# Mutating a nanobody against a sulfurtransferase

A phenylalanine on a loop stands out at this site on a sulfurtransferase from Verrucomicrobiae, beside helices that mix small, hydrophobic and charged side chains. The binder is a nanobody of 113 residues. All structures and binding effects here come from computer modelling, not from measurement.

Target sequence: MKKIIALIAVIFAVNVQAGEYPDISIADLEKAIKSGKVAIIDVNGKNSYTKRGHIPGAVSFSNKDALAKQLSKVGKDTLVVAYCGSSRCSAYKRGASAAEALGYKNVKHLSAGIAGWIKAGKKVAKK

Starting nanobody sequence: QVQLQESGGGLVQPGGSLRLSCAASGTEMYSRNWGWYRQAPGKERELVASITEDQLRLYAESVEGRFTISRDNVKNTLYLQMNSLKPEDTAMYYCRDIWSDSWGQGTQVTVSS

Predicted starting complex, target first:
């Protein structure tokens, strides 16, 4: 934690947390979805993905072929967002670390999860 | 706590082979995503090879076709088979559990004639 000079490096990054994947807000994720420049990984299991629903465009971590295919369609600097149920869930790390292992450099988590997404009144997909 | 111990480095002539090992404890090999990284003097640490829990593999372009990452879930050990070694492969090599961001201490690989 540095003085004013360290503040000048408040660059563009959303909120950077030591030892974690940076968080993204629901609003910023919606913007990324509209721009089409994001890959989204749902780490909630197949039943949640189909019954509770998922963020539009998200691929289930349980569908490994679909996930690999989605990631291969985007460049390594493209935003990848992983999420699970809520802010108390850490399962997203399986998806986030898999993306990092595959060379994706801009990996974030949606800490709100699918529960926060739904609570905010956002649409879900179920297919 | 995750503990990682690399071994298998050494001095080798160009064109030679080495097999690096990373013995893991405090974690299970099959349930994590793993990487081998290297750092040459004066350079940043770079990813060399990775393997996901679902056994998808990625290689740096500079090592594609020459290096092979693998794991042995019974021995809880990650491997890097390095063939056709070149002087530019000289570096300290580290294994990493990407999920927990845990690193080993490194093993030196030196390729010189």
């Amino acid at each position: 934690m540095k003085k004013i000079i360290a503040l000048i490096a408040v660059i563009f990054a959303v909120n950077v947390q030591a030892g974690e994947y940076p968080d993204i807000s629901i609003a910023d994720l919606e913007k990324a979805i509209k721009s089409g420049k994001v890959a989204i990984i749902d780490v909630n299991g197949k039943n949640s993905y189909t019954k509770r629903g998922h963020i539009p465009g998200a691929v289930s971590f349980s569908n490994k072929d679909a996930l690999a295919k989605q990631l291969s369609k985007v460049g390594k600097d493209t935003l990848v967002v992983a999420y699970c149920g809520s802010s108390r869930c850490s399962a997203y790390k399986r998806g986030a670390s898999a993306a990092e292992a595959l060379g994706y450099k801009n990996v974030k988590h949606l800490s709100a999860g699918i529960a926060g997404w739904i609570k905010a009144g956002k649409k879900v997909a179920k297919k | 706590q995750v503990q990682l111990q690399e071994s298998g480095g050494g001095l080798v002539q160009p064109g030679g082979s080495l097999r690096l090992s990373c013995a893991a404890s405090g974690t299970e090999m099959y349930s994590r995503n793993w990487g081998w990284y290297r750092q040459a003097p004066g350079k940043e640490r770079e990813l060399v090879a990775s393997i996901t829990e679902d056994q998808l593999r990625l290689y740096a372009e500079s090592v594609e076709g020459r290096f092979t990452i693998s794991r042995d879930n019974v021995k809880n050990t990650l491997y890097l088979q390095m063939n056709s070694l070149k002087p530019e492969d000289t570096a300290m090599y580290y294994c990493r559990d990407i999920w927990s961001d845990s690193w080993g201490q490194g093993t030196q690989v030196t390729v010189s004639s």

Residues are numbered sequentially along each chain, not by an antibody scheme. Each design is made from the current lead, the best one so far, and compared with it.

## 1. D101→N

Is D101→N predicted to improve on the starting nanobody? Yes, it is an improvement. Neither the old aspartate nor the new asparagine at this CDR3 position makes steady contact with the target. The mutation removes a negative charge and the pose shifts, but no direct contact explains the gain. This design becomes the current lead.

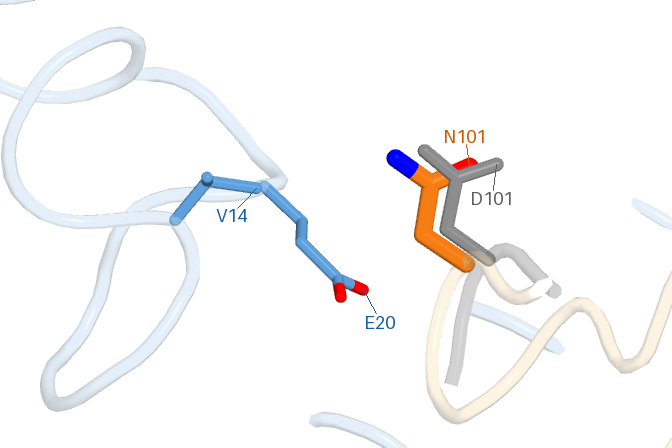
Binder D101→N with target V14 and E20, showing the old side chain in gray, the new one in orange and target residues in blue. The close-ups each come from a single predicted structure, whose polar contacts are dashed; only those that persist from model to model count as bonds in the text.

## 2. I98→L

Is I98→L worth making? Probably not; binding is predicted to fall. In CDR3, the binder's I98 rests against target S97, E100 and A101, all on a helix. With leucine there is no reliable pose, so its contacts are unknown. The side chains are equal in size but branch differently, which suggests that shape matters here.

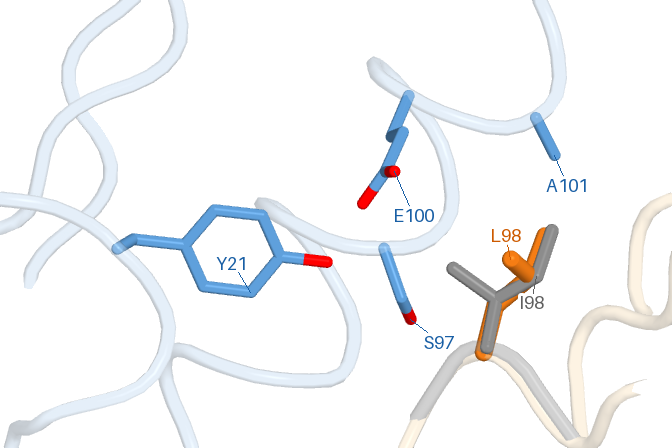
Binder I98→L, laid onto the earlier design's pose, with target Y21, S97, E100 and A101.

## 3. R96→Y

Does R96→Y represent an improvement in binding? No, a large regression is predicted. The binder's R96, in CDR3, forms a salt bridge with target E100, while the tyrosine design cannot be placed with confidence. Tyrosine has no positive charge to offer the glutamate, a likely reason for the loss.

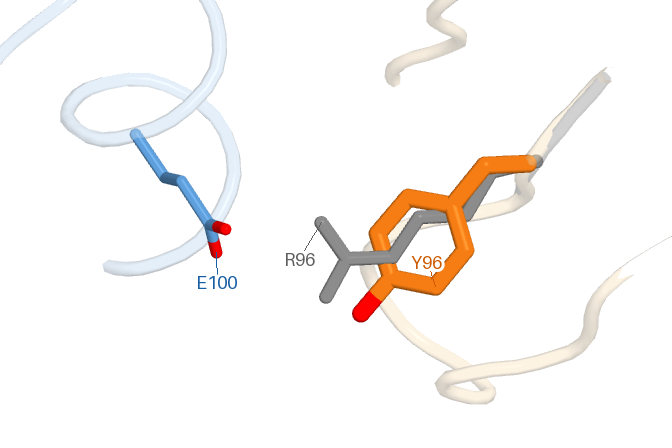
Binder R96→Y, laid onto the earlier design's pose, with target E100.

## 4. E53→A

Is E53→A harmful or helpful to the complex? It is predicted to be harmful. In the current lead, this CDR2 glutamate lies against target F61 and forms salt bridges with target K64 and R94. The alanine design has no dependable pose. A short, neutral side chain cannot pair with those charges, which may matter in this lead.

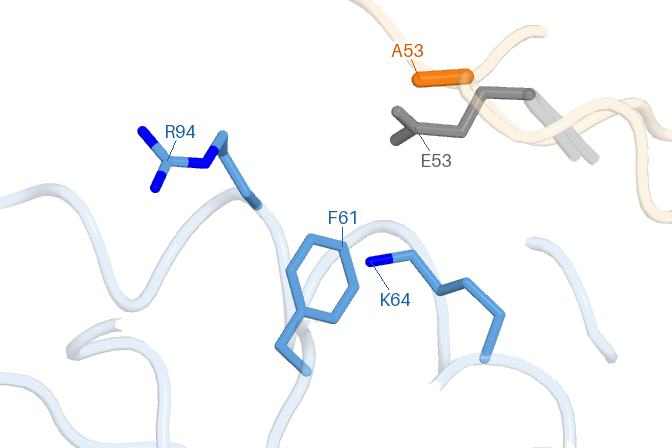
Binder E53→A with target F61, K64 and R94.

## 5. I98→S

Would I98→S bind less well than the current lead? Yes, it is expected to bind far less well. A small polar serine replaces the isoleucine that covers target S97, E100 and A101, and the pose becomes uncertain. Taken with the leucine result, this suggests that the helix favors both hydrophobic bulk and isoleucine's particular shape.

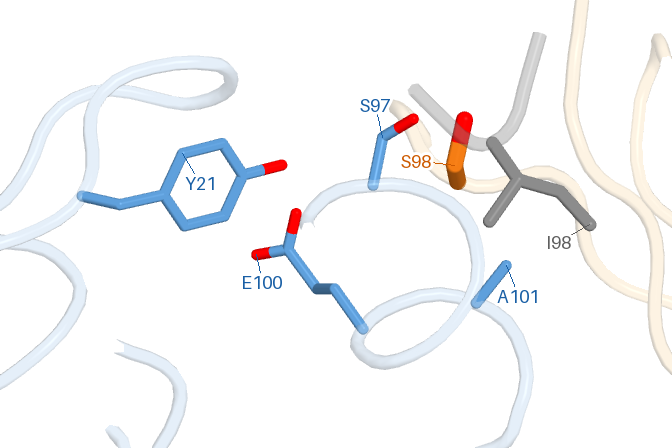
Binder I98→S with target Y21, S97, E100 and A101.

## 6. S50→G and W99→D

Which direction does binding move with S50→G and W99→D together? Sharply upward, by prediction. In CDR2, the binder's S50 touches target A101 and hydrogen-bonds to its backbone, whereas glycine only grazes it. In CDR3, W99 leans on target K93 and R94, whereas aspartate hydrogen-bonds to target S97.

Elsewhere, binder N33 gains a hydrogen bond to the backbone of target R94, and binder T52 gains contact with target A98. Binder D54 trades its salt bridge to target K64 for a backbone hydrogen bond. Smaller side chains may let the nanobody settle differently, and aspartate may suit the positive surroundings, but neither mutation can be credited alone. Both pass into the current lead.

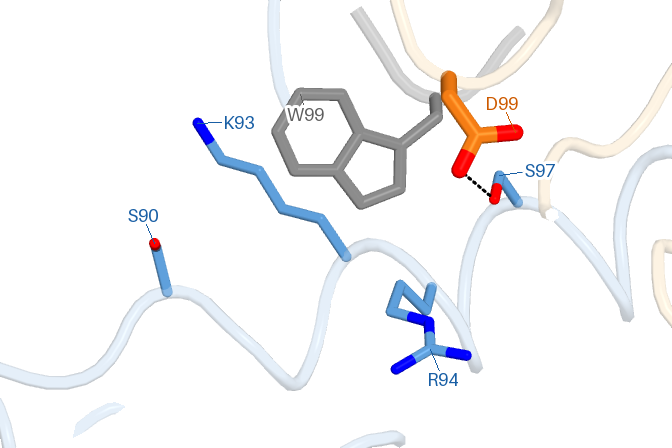
Binder W99→D with target S90, K93, R94 and S97.

## 7. N33→E and D99→L

Is the design with N33→E and D99→L predicted to improve on the current lead? No, it is a large step backward. At binder position 33, in CDR1, glutamate keeps the hydrogen bond to target S97 and the contact with S97 and A98. It also reaches target A101, but loses the bond to the backbone of R94. At position 99, leucine gives up aspartate's hydrogen bond to target S97 and lies against K93, R94 and S97.

Binder E53 gains a salt bridge to target K64 but leaves F61, and binder D54 loses its backbone hydrogen bond to K64. The lost hydrogen bonds may outweigh the added contact, though the blame cannot be divided between the mutations.

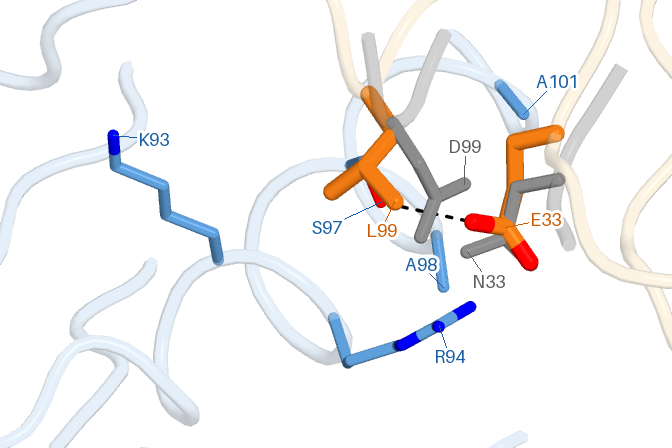
Binder N33→E and D99→L with target K93, R94, S97, A98 and A101.

## 8. T52→L

Is T52→L a worthwhile change? Probably not; binding is predicted to fall steeply. The binder's T52, in CDR2, nestles against target A98 and L102, and the leucine design yields no trustworthy pose. Although those target residues are hydrophobic, the space beside them may be too tight for a longer side chain.

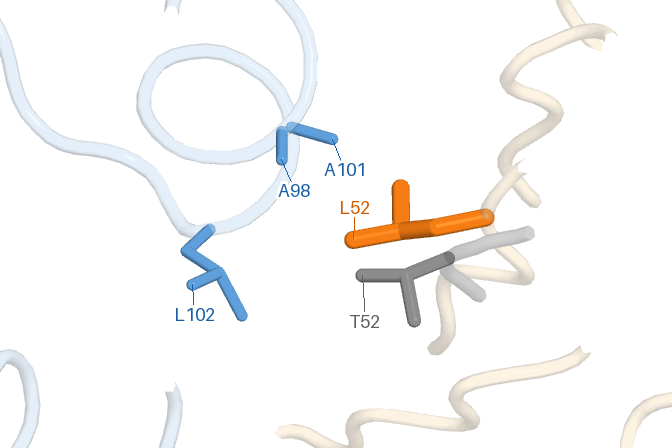
Binder T52→L with target A98, A101 and L102.

## 9. L56→F

Does L56→F improve binding to the target? No, a regression is predicted. The binder's L56, in CDR2, touches target A68 and L102, while phenylalanine touches K64 and A68. Binder E53 and D54 gain salt bridges to target K64, and D54 loses its backbone hydrogen bond there. The new charge pairs apparently do not make up for that bond and the hydrophobic contact with L102.

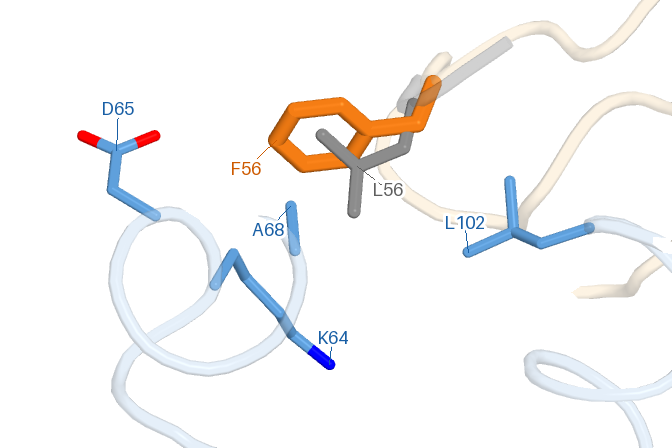
Binder L56→F with target K64, D65, A68 and L102.

## 10. N33→T

Does N33→T help or harm the complex? It is predicted to do considerable harm. The binder's N33 hydrogen-bonds to target S97 and the backbone of R94, and sits against S97 and A98. With threonine, the nanobody's placement is uncertain. Threonine branches close to the backbone and may fit poorly against this helix.

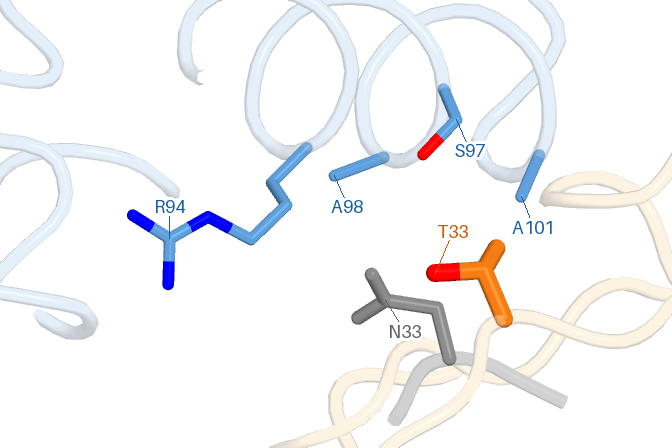
Binder N33→T with target R94, S97, A98 and A101.

## 11. L56→I

Would L56→I bind the target less well than the current lead? Yes, weaker binding is expected. Isoleucine keeps leucine's contact with target L102 but loses A68. Binder D54 swaps its backbone hydrogen bond to target K64 for a salt bridge, and binder L58 loses touch with target G103. As with phenylalanine, the cause may be a failure to span A68 and L102 together, or the change at D54.

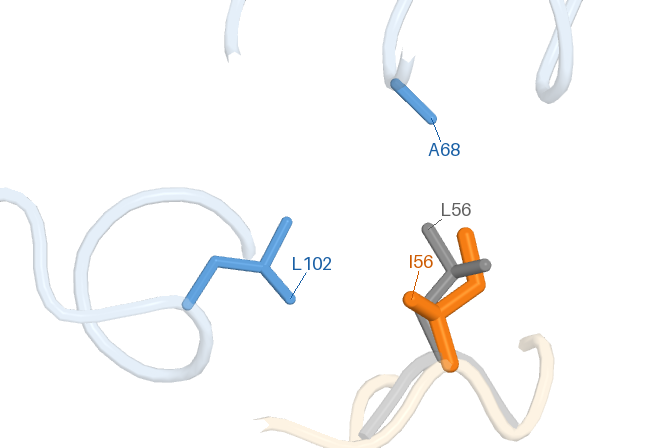
Binder L56→I, with the old binder laid onto the new pose, beside target A68 and L102.

## 12. I98→L

Which way does binding move with I98→L, now that the current lead carries G50 and D99? Far downward, by prediction. The binder's isoleucine still meets target S97, E100 and A101, and leucine again gives no reliable pose. The apparent preference for isoleucine's shape survives the change next door.

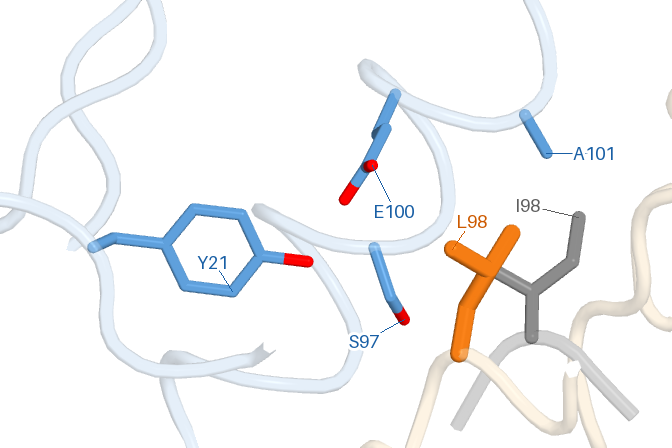
Binder I98→L with target Y21, S97, E100 and A101.

## 13. N33→T and I98→L

Are N33→T and I98→L together predicted to improve on the current lead? No, they are a large step backward. In the lead, binder N33 engages target R94, S97 and A98, while binder I98 covers target S97, E100 and A101. The double mutant cannot be positioned with confidence. Each mutation alone is very unfavorable in this lead, and neither appears to rescue the other.

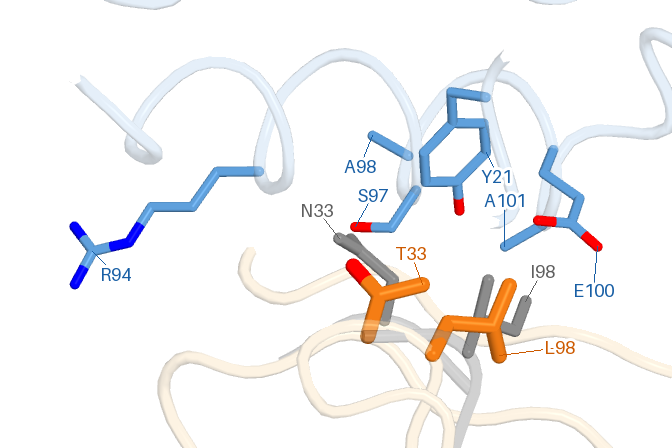
Binder I98→L and N33→T with target Y21, R94, S97, A98, E100 and A101.

## 14. E53→W

Would E53→W be worth adopting? Probably not; binding is predicted to fall. Tryptophan keeps the glutamate's contact with target F61 but loses its salt bridge to target R94. Binder D54 also loses its backbone hydrogen bond to target K64. Setting a large aromatic ring beside the phenylalanine seems to bring no net benefit.

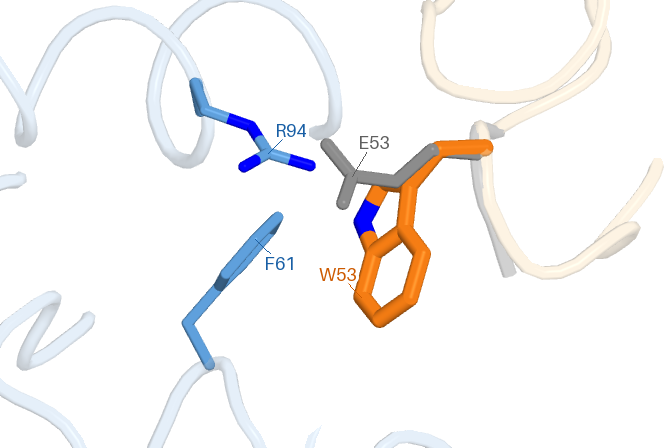
Binder E53→W with target F61 and R94.

## 15. L58→H

Does L58→H represent an improvement in binding? Yes, an improvement is predicted. At this CDR2 position, leucine touches target L102 and G103, where a helix gives way to a loop. Histidine preserves those contacts and adds a hydrogen bond to the backbone of L102. Helix ends often leave backbone groups free to bond, so this addition plausibly explains the gain. H58 joins the current lead.

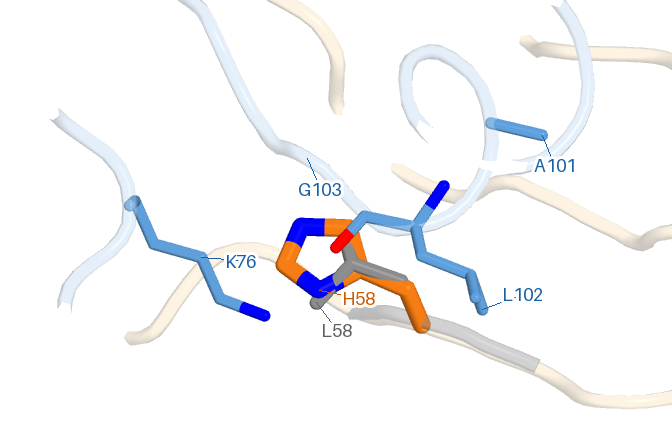
Binder L58→H, with the old binder laid onto the new pose, beside target K76, A101, L102 and G103.

## 16. E53→S

Is E53→S harmful or helpful to the complex? Neither; it is predicted to be roughly neutral. The glutamate touches target F61 and pairs with R94, while serine makes no steady contact. Binder D54 also loses its backbone hydrogen bond to target K64. The contacts do not explain why serine is tolerated when alanine and tryptophan are not, though those were tried in earlier leads. The current lead keeps E53.

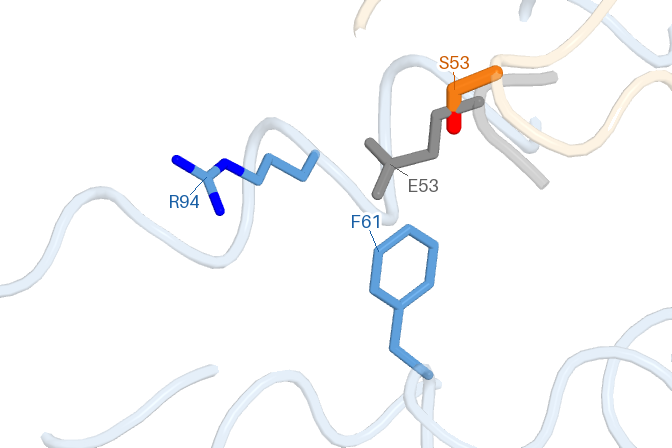
Binder E53→S with target F61 and R94.

## 17. N33→S

Would N33→S bind less well than the current lead? No, it is expected to bind better. Serine still rests against target S97, but lacks asparagine's contact with target A98 and its hydrogen bonds to S97 and the R94 backbone. These losses do not explain a gain. Given the threonine result, a small, unbranched side chain may simply fit more easily. S33 is carried forward.

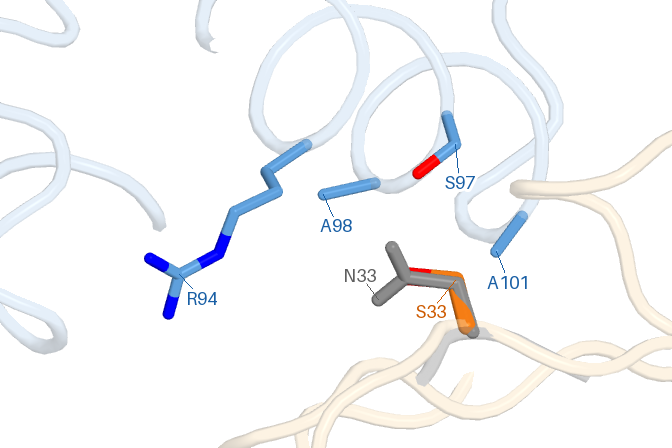
Binder N33→S with target R94, S97, A98 and A101.

## The resulting nanobody

The best design overall is design 17, which carries N33→S, S50→G, L58→H, W99→D and D101→N. It is predicted to bind far better than the starting nanobody, and its interface is modelled with confidence.

Final sequence: QVQLQESGGGLVQPGGSLRLSCAASGTEMYSRSWGWYRQAPGKERELVAGITEDQLRHYAESVEGRFTISRDNVKNTLYLQMNSLKPEDTAMYYCRDIDSNSWGQGTQVTVSS

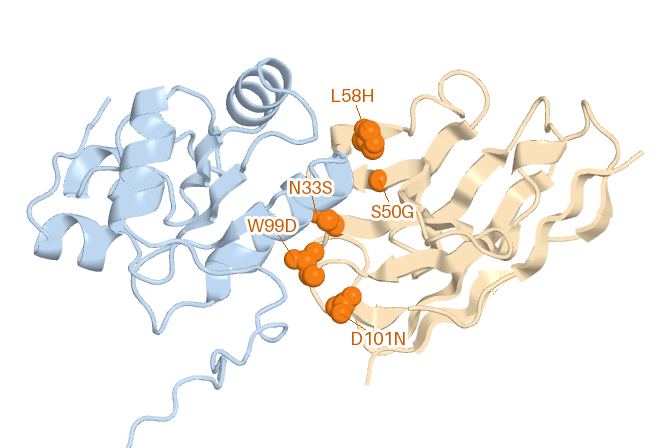
The whole final complex, with the target in pale blue, the binder in pale orange and the side chains that differ from the start as orange spheres.

## What this target wants from a binder

In CDR3, the predictions favor arginine at 96 to pair with target E100, and isoleucine at 98 to cover target S97, E100 and A101. Aspartate at 99, bonded to target S97, is favored in combination with glycine at 50 in CDR2. Asparagine is preferred to aspartate at binder position 101, despite making no steady contact.

In CDR2, they favor a compact threonine at 52 against target A98 and L102, leucine at 56 spanning target A68 and L102, and histidine at 58 bonded to the L102 backbone. Binder D54 holds target K64 through a backbone hydrogen bond, although it is never mutated itself. Glutamate at 53 meets target F61 and R94, but serine does about as well in a lead carrying H58. In CDR1, a small serine is favored at 33.

The predictions argue against tyrosine at binder position 96, leucine or serine at 98, leucine at 52, alanine or tryptophan at 53, phenylalanine or isoleucine at 56, threonine at 33, and N33→E paired with D99→L. Even exchanges between leucine and isoleucine lower predicted binding, so a side chain's shape deserves as much attention here as its hydrophobicity.